User: The target is a PD(D/E)XK endonuclease domain-containing protein from Anaerolineae bacterium.

Target sequence: MDHERDKDDPLYWQMRQETDEFLRRQRWWWAHYQNSTLKNKRQIESQQLSHQAEQVVDALIRQMGYRTQTTTHKCPFDLWVQDEAGRAVKVEVKISRFHRLKKGGGRYQCDVRHHDQADLLVFIARNGQDWPFVIPMNHIEPRRNIAIWSFHPEAYGGQWARYLEAWEHLHQAIEAAAERPWQLRLL

Starting nanobody, numbered sequentially along the chain: DVQLVESGGGLVNPGGSLRLSCAASGRTSDIVATGWFRQAPGKEREFVVAIDDDGFTDDAVSLEGRFTISRDNAKNTVYLQINSLRPEDTAVYYCASWVPRPGGFDLVEADADYWGQGTLVTVSS

The predicted pose of the binder on its target:
């Protein structure tokens, strides 16, 4: 961990602070988890999974050259995504592991009924790696739920298959978006 | 094979309620989801609601929560409760079921494996 890096390097202290914060958060989640009932343990695990999904999607979008801002817990969507011109879209992030049914088969699933204020959904199906489905919110109606009925999202051939890694929908949404006065700080 | 038999259709007044039943028999062990479609006169068949083995439900937003699906596993029967009936709800209601397959499926008409023969619901105008 302390890999003999030059401690005069400002990046060293930034990386150390980020590592310490990550480890502190993991210790907090673990302690909270150990002291919880079984029902509460499931809720804690779900909250941690959702947070991880937001971090993954945030990193992917930033790698495309966009600026992002995580919203507060009262906001009905998870990320603001903005280009250099200030055009901004609202992104909701969902994640699901595979839910195996007793009679065979299964699905990845999410409920989208309360997220009609987002422009775009990024739904991650997780099966050892992350498979993002990028879906304009107005393409989800009239359905209130999304389900991927295949363990292998990369081989899924159903109605949502065309959205797998379909980041063109983000680019198109940004190009059509109005400029926003919100300021996005670079990190 | 699987057989699906709908019942409970009939004539009702506007604002009334009906409960439709879909009884499944045969090789029902492979069915992972059951749902309802409807076809109004002169229109294409449309999705209404479905439920899976875990109780996950998927419904059409245009139905405004007036349709509730439930199931009784002991009887291999799925129910559709229709409330606040309107003349535009007049249709033949079809039960359908889905079996898992390689490559996946959706809860859509094209992927349904078994169909009932339908039950007519008429809402007087």
């Amino acid at each position: 961990m302390d890999h003999e890096r030059d401690k005069d390097d400002p990046l060293y202290w930034q990386m150390r602070q980020e590592t310490d914060e990550f480890l502190r958060r993991q210790r907090w989640w673990w302690a909270h988890y150990q002291n919880s009932t079984l029902k509460n343990k499931r809720q804690i695990e779900s909250q941690q999974l959702s947070h991880q999904a937001e971090q993954v999607v945030d990193a992917l979008i930033r790698q495309m050259g966009y600026r992002t801002q995580t919203t507060t817990h009262k906001c009905p969507f998870d990320l603001w995504v903005q280009d250099e011109a200030g055009r901004a879209v609202k992104v909701e992030v969902k994640i699901s592991r595979f839910h195996r049914l007793k009679k065979g088969g299964g699905r990845y699933q999410c409920d989208v009924r309360h997220h009609d204020q987002a422009d775009l959904l990024v739904f991650i199906a997780r099966n050892g790696q992350d498979w993002p489905f990028v879906i304009p919110m107005n393409h989800i109606e009239p359905r209130r739920n999304i389900a991927i009925w295949s363990f292998h999202p990369e081989a899924y051939g159903g109605q949502w298959a065309r959205y797998l890694e379909a980041w063109e929908h983000l680019h198109q949404a940004i190009e059509a978006a109005a400029e926003r006065p919100w300021q996005l700080r670079l990190l | 094979d699987v057989q699906l038999v709908e019942s409970g259709g009939g004539l009702v007044n506007p604002g009334g309620s009906l409960r439709l039943s879909c009884a499944a028999s045969g090789r029902t062990s492979d069915i992972v989801a059951t749902g309802w479609f409807r076809q109004a006169p002169g229109k294409e068949r449309e999705f209404v609601v479905a439920i899976d083995d875990d109780g996950f439900t998927d419904d059409a937003v245009s139905l405004e929560g007036r349709f509730t699906i439930s199931r009784d596993n002991a009887k291999n029967t799925v129910y559709l409760q229709i409330n606040s009936l309107r003349p535009e709800d007049t249709a033949v209601y079809y039960c359908a079921s889905w079996v898992p397959r390689p490559g996946g499926f959706d809860l859509v008409e094209a992927d349904a494996d078994y169909w009932g023969q339908g039950t007519l619901v008429t809402v007087s105008s």

All structures and binding effects here are predictions from modelled interfaces, not measurements.

Could Asp58 to Trp with Phe105 to Trp give the binder a tighter hold? Asp58, in CDR2, grazes the target's Arg144 and Asn145. Phe105, in CDR3, rests against target Trp149, and their backbones share a hydrogen bond.

Expert: No, the predicted hold stays similar, so the starting nanobody remains the working design. Trp105 preserves the old contacts, and Trp58 spreads across target Arg107, Gln109, Asn145, Ala147 and Trp149. However, binder Phe56 and Asp52 give up packing on Arg107 and Trp149 respectively, and binder Asp53 trades its salt bridge to target Lys103 for a hydrogen bond. Gains and losses may cancel.

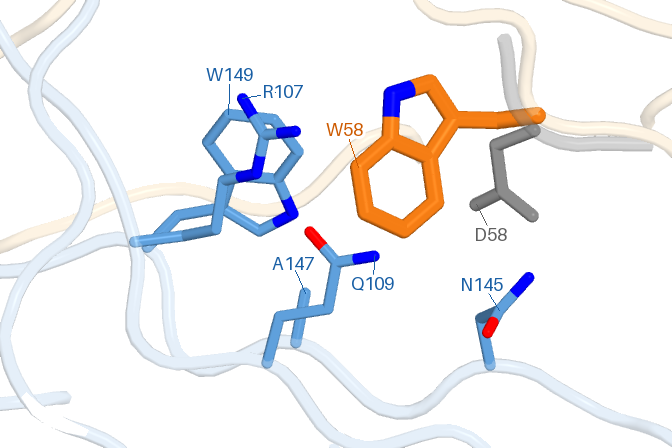
Asp58 to Trp beside target Arg107, Gln109, Asn145, Ala147 and Trp149, with the old side chain gray, the new one orange and target residues blue. Dashes in these pictures mark polar contacts in a single prediction; the text goes by what most predictions agree on, which may be fewer bonds.

User: In CDR3, Pro100 lies against target Gly104, and Leu107 against target Trp149. Rank Pro100 to Ser plus Leu107 to Met against the working design: which binds more strongly?

Expert: The working design is predicted to bind more strongly. The variant has no reliable modelled pose. Losing proline's rigidity could loosen the loop, and flexible methionine may fit the tryptophan less well, but the effects can't be separated.

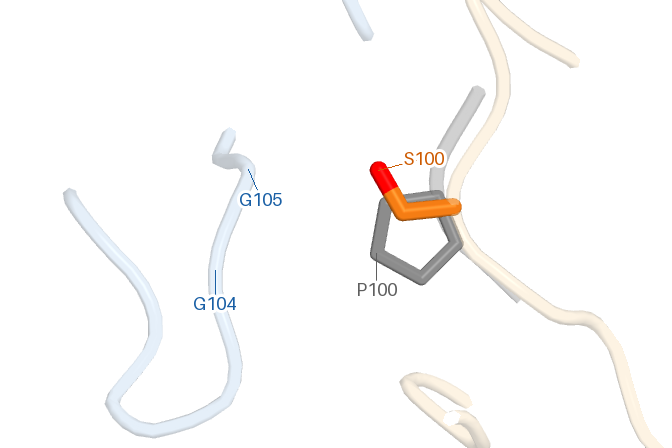
Pro100 to Ser near target Gly104 and Gly105.

User: Is binding impaired by Asp58 to Asn, at the residue that brushes target Arg144 and Asn145?

Expert: Yes, it is predicted to be impaired, and the binder's placement becomes uncertain. Asparagine keeps the size but removes a negative charge near an arginine. That may matter, though the earlier variant tolerates neutral tryptophan here, so charge alone is an incomplete explanation.

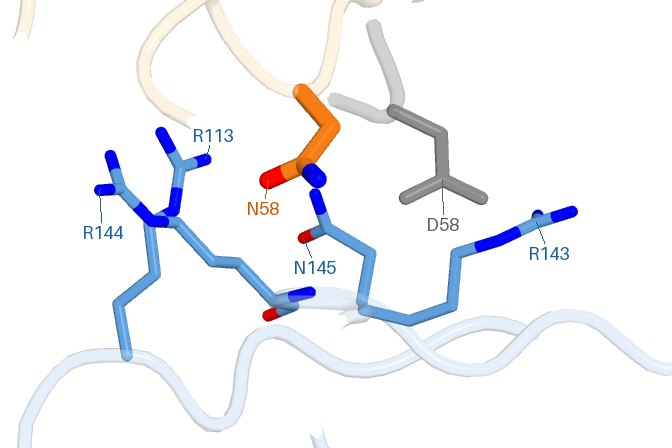
Asp58 to Asn with target Arg113, Arg143, Arg144 and Asn145.

User: What happens when the binder carries Gly104 to Val and Val108 to Thr in CDR3? Gly104 skims target Trp149 and Ser150, while Val108 has no steady contact.

Expert: Binding probably improves, and this becomes the working design. Val104 only brushes target Phe151 and His152, and Thr108 grazes target Gly157. The clearer gains lie elsewhere: binder Asp58 now packs against and hydrogen bonds to target Trp149, and framework Val61 makes a backbone hydrogen bond to target Gln159. The pair may help by reseating the binder.

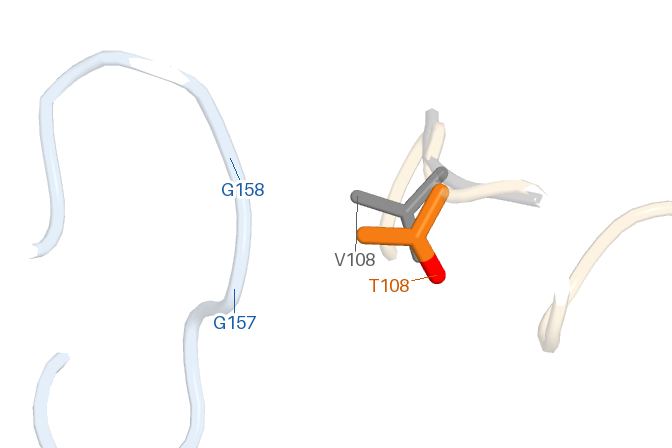
Val108 to Thr beside target Gly157 and Gly158.

User: Could Ser29 to Asp with Asp54 to Asn tighten the hold? Ser29, in CDR1, makes a backbone hydrogen bond to target Lys103. Asp54, in CDR2, hydrogen bonds to target His99 and leans on Leu101.

Expert: No, the predicted hold is much looser, with no dependable pose. An acid near Lys103 looks attractive, but it might disturb CDR1, while the other mutation removes a charge facing a basic stretch of the target. Either could be responsible.

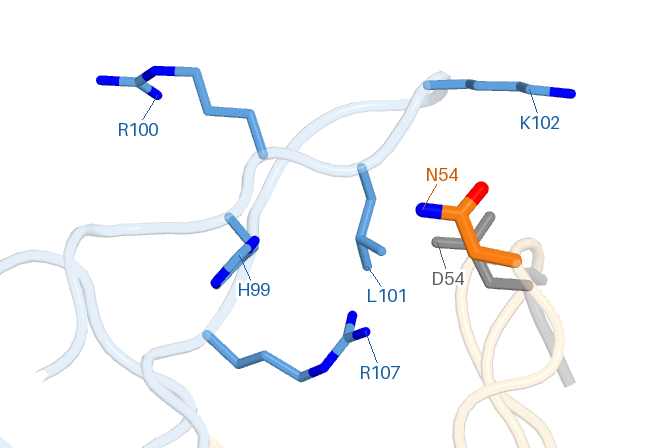
Asp54 to Asn among target His99, Arg100, Leu101, Lys102 and Arg107.

User: Thr34, in CDR1, has no steady contact with the target. How does Thr34 to Ser rank against the working design?

Expert: The variant appears stronger in the predictions, so Ser34 is carried forward. It makes no steady contact either, so the interface doesn't explain the gain. Removing a methyl group might let the neighboring loops settle differently.

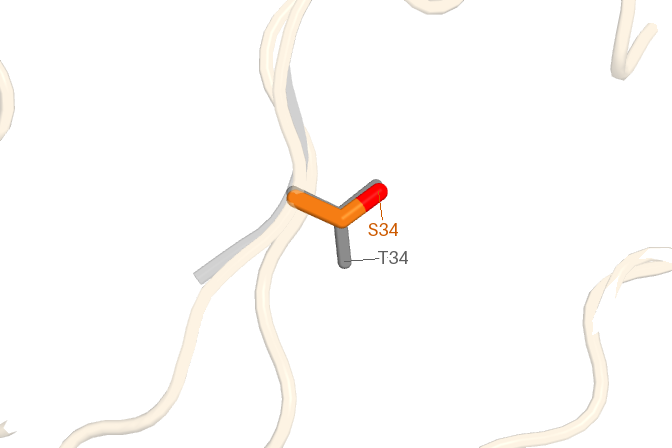
Thr34 to Ser, with no target residue close enough to be drawn.

User: Is binding impaired by Asp53 to Leu with Gly103 to Arg? Asp53, in CDR2, packs on target Lys103 and forms a salt bridge with it. Gly103, in CDR3, lightly touches target Phe151 and His152.

Expert: Yes, severely, according to the prediction, and no convincing pose emerges. Leucine cannot pair with the lysine, and arginine adds bulk and positive charge where there was no side chain. Both are plausible costs.

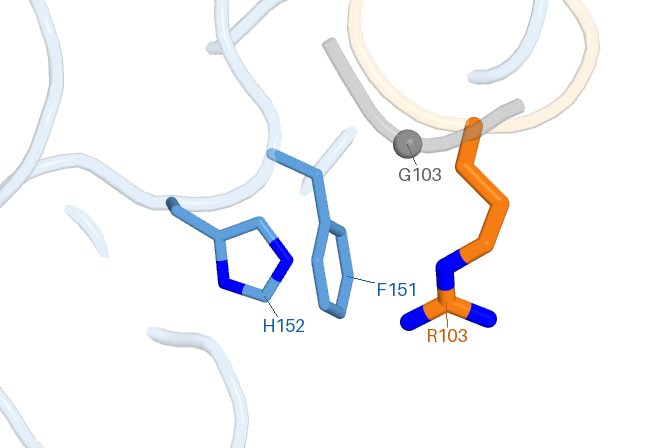
Gly103 to Arg next to target Phe151 and His152.

User: In CDR3, Asp106 makes a backbone-to-backbone hydrogen bond with target Trp149, packs on Tyr156 and hydrogen bonds to the backbone of Gly157. What happens with Asp106 to Tyr?

Expert: Binding probably deteriorates sharply, and the complex can't be modelled with confidence. A short carboxylate suits hydrogen bonding to a nearby backbone. The large ring likely sacrifices that bond and may crowd the target's loop.

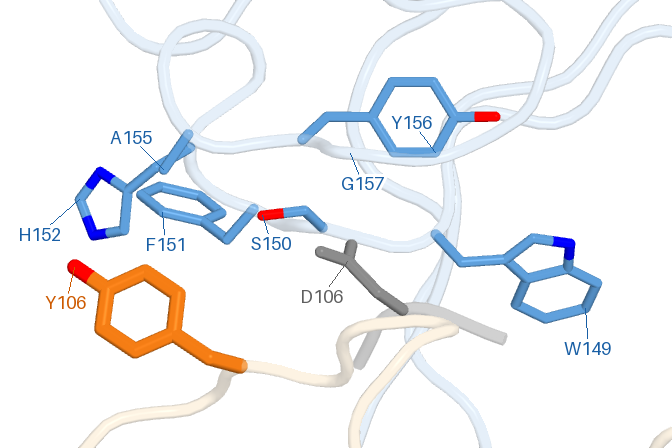
Asp106 to Tyr near target Trp149, Ser150, Tyr156 and Gly157.

User: Could Asp53 to Glu with Val104 to Gly give a tighter hold? Asp53 has its salt bridge to target Lys103, and Val104 is just in reach of target Ser150.

Expert: No, the computed hold is about the same, and neither mutation is kept. Glu53 lies along target Leu101, Lys102 and Lys103, hydrogen bonding to the backbones of both lysines in place of the salt bridge. Binder Gly104 grazes target Gly105. The longer acid seems to find substitute contacts, although opposing effects of the mutations could be hidden.

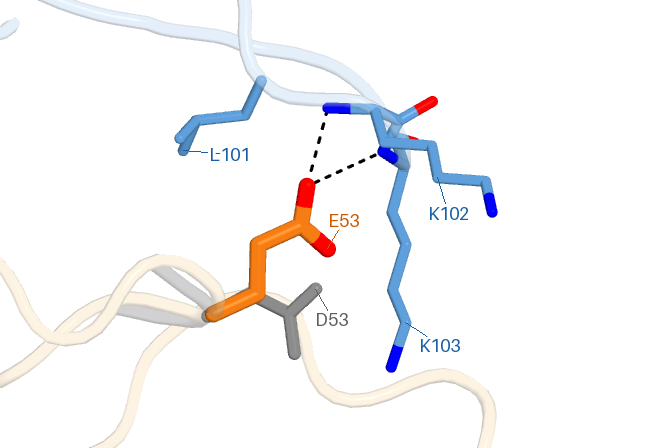
Asp53 to Glu alongside target Leu101, Lys102 and Lys103.

User: Rank Asp53 to Glu plus Asp106 to Glu against the working design. Asp53 pairs with target Lys103, while Asp106 contacts target Trp149, Tyr156 and Gly157.

Expert: The working design is predicted to bind far more strongly, and the variant's position is unresolved. Since Glu53 is tolerated in the previous pairing, suspicion falls on Glu106. It keeps the charge, but an extra methylene could push the carboxylate past its hydrogen-bonding partner.

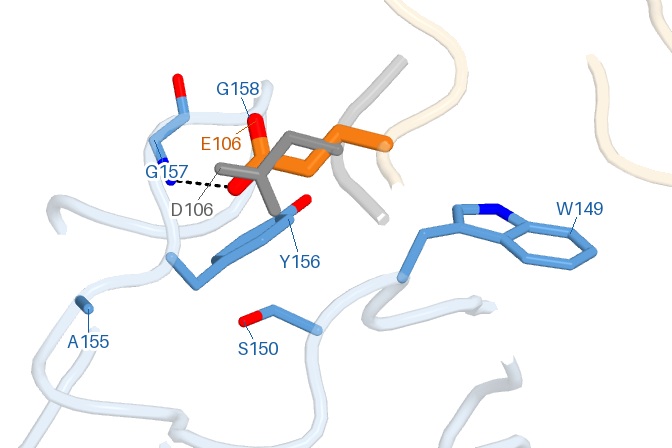
Asp106 to Glu near target Trp149, Ser150, Tyr156 and Gly157.

User: Is binding impaired by Phe56 to Leu with Thr108 to Tyr? Phe56, in CDR2, covers target Arg107, Gln109, Asn145, Ala147 and Trp149. Thr108 now sits against target Gly157.

Expert: Yes, the predicted impairment is large, leaving no trustworthy pose. A flat ring suits that broad patch on the target's strands, and leucine would likely cover less of it. Tyrosine may also be too big beside Gly157, so the loss can't be assigned to Phe56 alone.

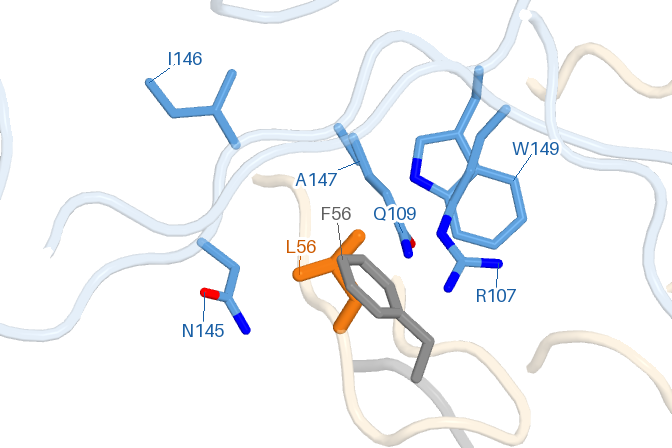
Phe56 to Leu over target Arg107, Gln109, Asn145, Ala147 and Trp149.

User: What happens with Asp52 to Asn and Asp59 to Ala in CDR2? Asp52 forms a salt bridge with target Arg107 and packs on Leu101 and Trp149. Asp59 forms a salt bridge with target Arg144 and has backbone hydrogen bonds to that residue and Gln159.

Expert: Binding probably deteriorates greatly, and the model finds no secure placement. Both arginines lose an acidic partner at once, which could explain the drop without showing that each salt bridge is needed.

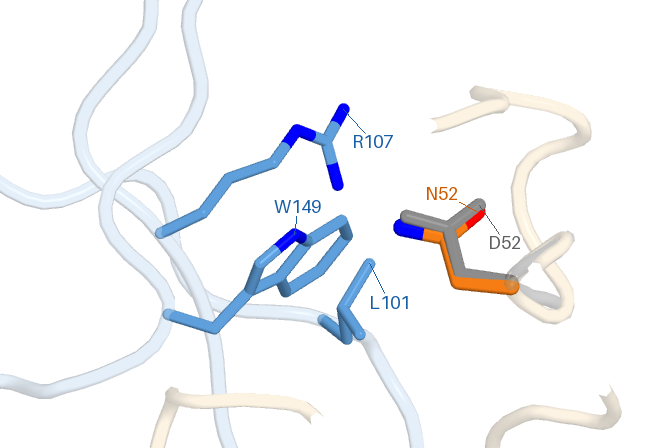
Asp52 to Asn beside target Leu101, Arg107 and Trp149.

User: Could Asp54 to Asn alone tighten the hold? Asp54 still hydrogen bonds to target His99 and rests on Leu101.

Expert: No, the expected hold is far looser, and the pose is unreliable. This mutation is therefore damaging without any change at Ser29. Asparagine has nearly the same shape, which suggests that the carboxylate matters, with target His99 and Arg107 close by.

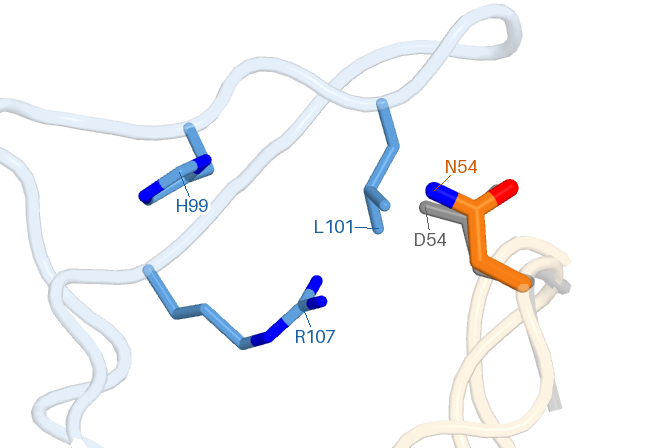
Asp54 to Asn with target His99, Leu101 and Arg107.

User: How does Asp54 to Tyr plus Asp106 to Ala rank against the working design? Asp54 contacts target His99 and Leu101, and Asp106 contacts target Trp149, Tyr156 and Gly157.

Expert: The working design is much stronger in the predictions, and the variant lacks a well-defined pose. Tyrosine puts a bulky neutral ring by the basic patch, and alanine has no side-chain group to bond with Gly157. The result fits a preference for aspartate at both positions, without isolating either.

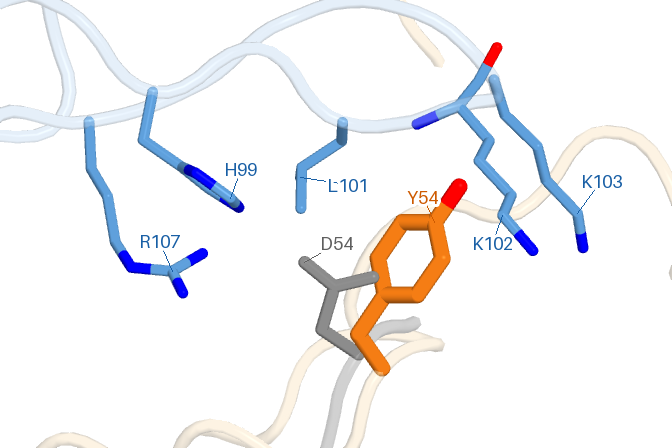
Asp54 to Tyr near target His99, Leu101, Lys102, Lys103 and Arg107.

User: Is binding impaired by Asp53 to Tyr, at the residue paired with target Lys103?

Expert: Yes, it is predicted to be heavily impaired, with no clear binding arrangement. A ring could in principle lie along a lysine, but it apparently can't replace the acid here. Alongside the leucine and glutamate variants, this suggests that the target's Lys102 and Lys103 favor a negative neighbor.

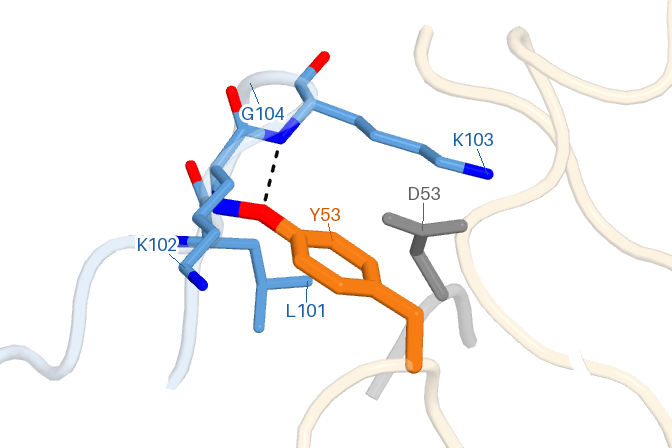
Asp53 to Tyr beside target Leu101, Lys102, Lys103 and Gly104.

User: What happens when the binder carries Asp52 to Ser and Ala112 to Val? Asp52 bridges to target Arg107 and touches Leu101 and Trp149. Ala112, in CDR3, has no steady contact.

Expert: Binding probably improves, and both mutations join the working design. Ser52 still packs on Trp149 but loses the salt bridge and the Leu101 contact, while Val112 makes no steady contact. These contacts don't account for the gain. Serine may fit more easily, or valine may support the loop. Either way, the acid at 52 appears dispensable here, so the earlier loss with Asn52 and Ala59 may owe more to position 59 or to asparagine's shape.

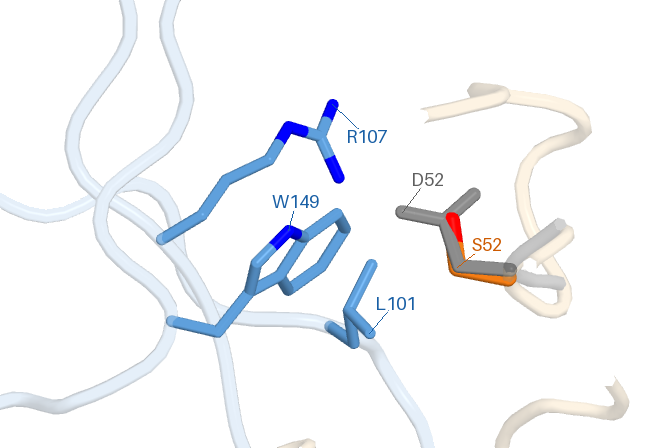
Asp52 to Ser near target Leu101, Arg107 and Trp149.

User: Binder Val104 now packs against target His152. Could Val104 to Ser give a tighter hold?

Expert: Yes, a tighter hold is predicted, and Ser104 is carried forward. Its backbone hydrogen bonds to that of target Gly105. Binder Pro100, Phe105 and Leu107 gain packing on target Gly104, Arg100 and Gly105 respectively, while binder Ile31, Asp53 and Pro100 lose contacts with target Lys103. The small, unbranched residue may let CDR3 settle against this glycine-rich strand. Size alone may not explain it, since glycine here brings no gain when paired with Glu53.

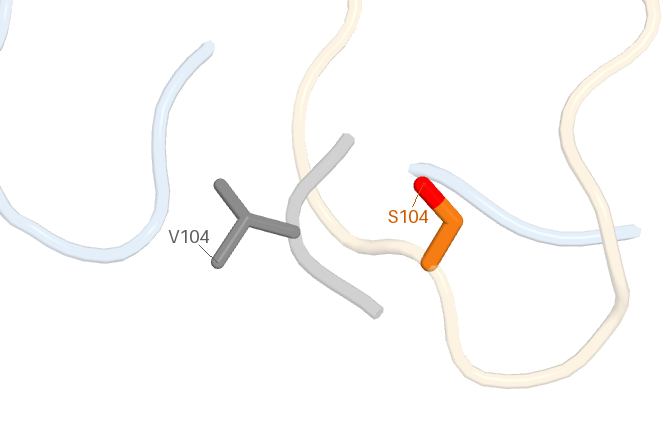
Val104 to Ser, with no target residue near enough to be drawn.

User: Rank Asp58 to Ile against the working design, where Asp58 packs on target Trp149 and hydrogen bonds to it.

Expert: The working design is predicted to bind far more strongly, and the variant can't be placed reliably. Isoleucine's branched side chain cannot make that hydrogen bond and may fit poorly. The tryptophan tolerated earlier has a broad ring that might compensate through packing, and it sits in a different CDR3 background.

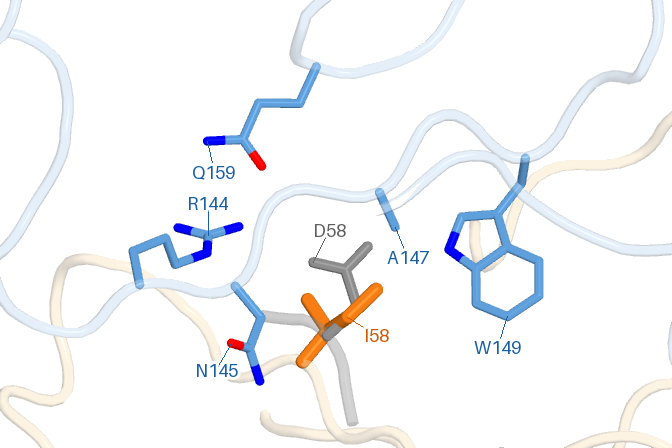
Asp58 to Ile among target Arg144, Asn145, Ala147, Trp149 and Gln159.

User: Which design comes out best overall?

Expert: It is the one carrying Thr34 to Ser, Asp52 to Ser, Gly104 to Ser, Val108 to Thr and Ala112 to Val. It is predicted to bind far better than the starting nanobody, with a confidently modelled interface.

Its sequence: DVQLVESGGGLVNPGGSLRLSCAASGRTSDIVASGWFRQAPGKEREFVVAISDDGFTDDAVSLEGRFTISRDNAKNTVYLQINSLRPEDTAVYYCASWVPRPGSFDLTEADVDYWGQGTLVTVSS

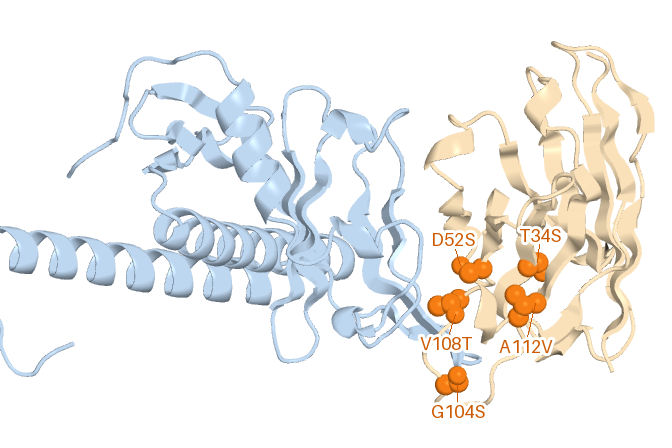
The final complex, with the target pale blue, the binder pale orange and side chains that differ from the start as orange spheres.

User: What does this target want from a binder?

Expert: The predictions favor close packing around target Trp149, with acids facing the basic residues nearby. In that design, binder Ser52, Phe56, Asp58 and Leu107 surround Trp149, and Phe56 extends its flat ring across the neighboring strands. Binder Asp54 forms a salt bridge with target Arg107, and Asp59 with target Arg144. Binder Val32 covers target Leu101 and Lys103, while Val61 rests on target Arg144 and Trp160.

CDR3 contributes backbone pairing: Ser104, Phe105 and Leu107 bond to target Gly105, Gly106 and Trp149 respectively. The Phe105 ring also packs on target Phe98, Arg100 and Phe151, and binder Asp106 hydrogen bonds to target Ser150 and Phe151.

The favored side chains are aspartate at binder positions 54, 58 and 106, an acid at 53, and serine at 34 and 104. The support for Ser52, Phe56, Asp59, Pro100, Leu107, Thr108 and Val112 is less direct, because they change only in pairs. The predictions argue against tyrosine at 53 or 106, isoleucine at 58, and even seemingly mild swaps such as asparagine at 54 or 58 and, probably, glutamate at 106.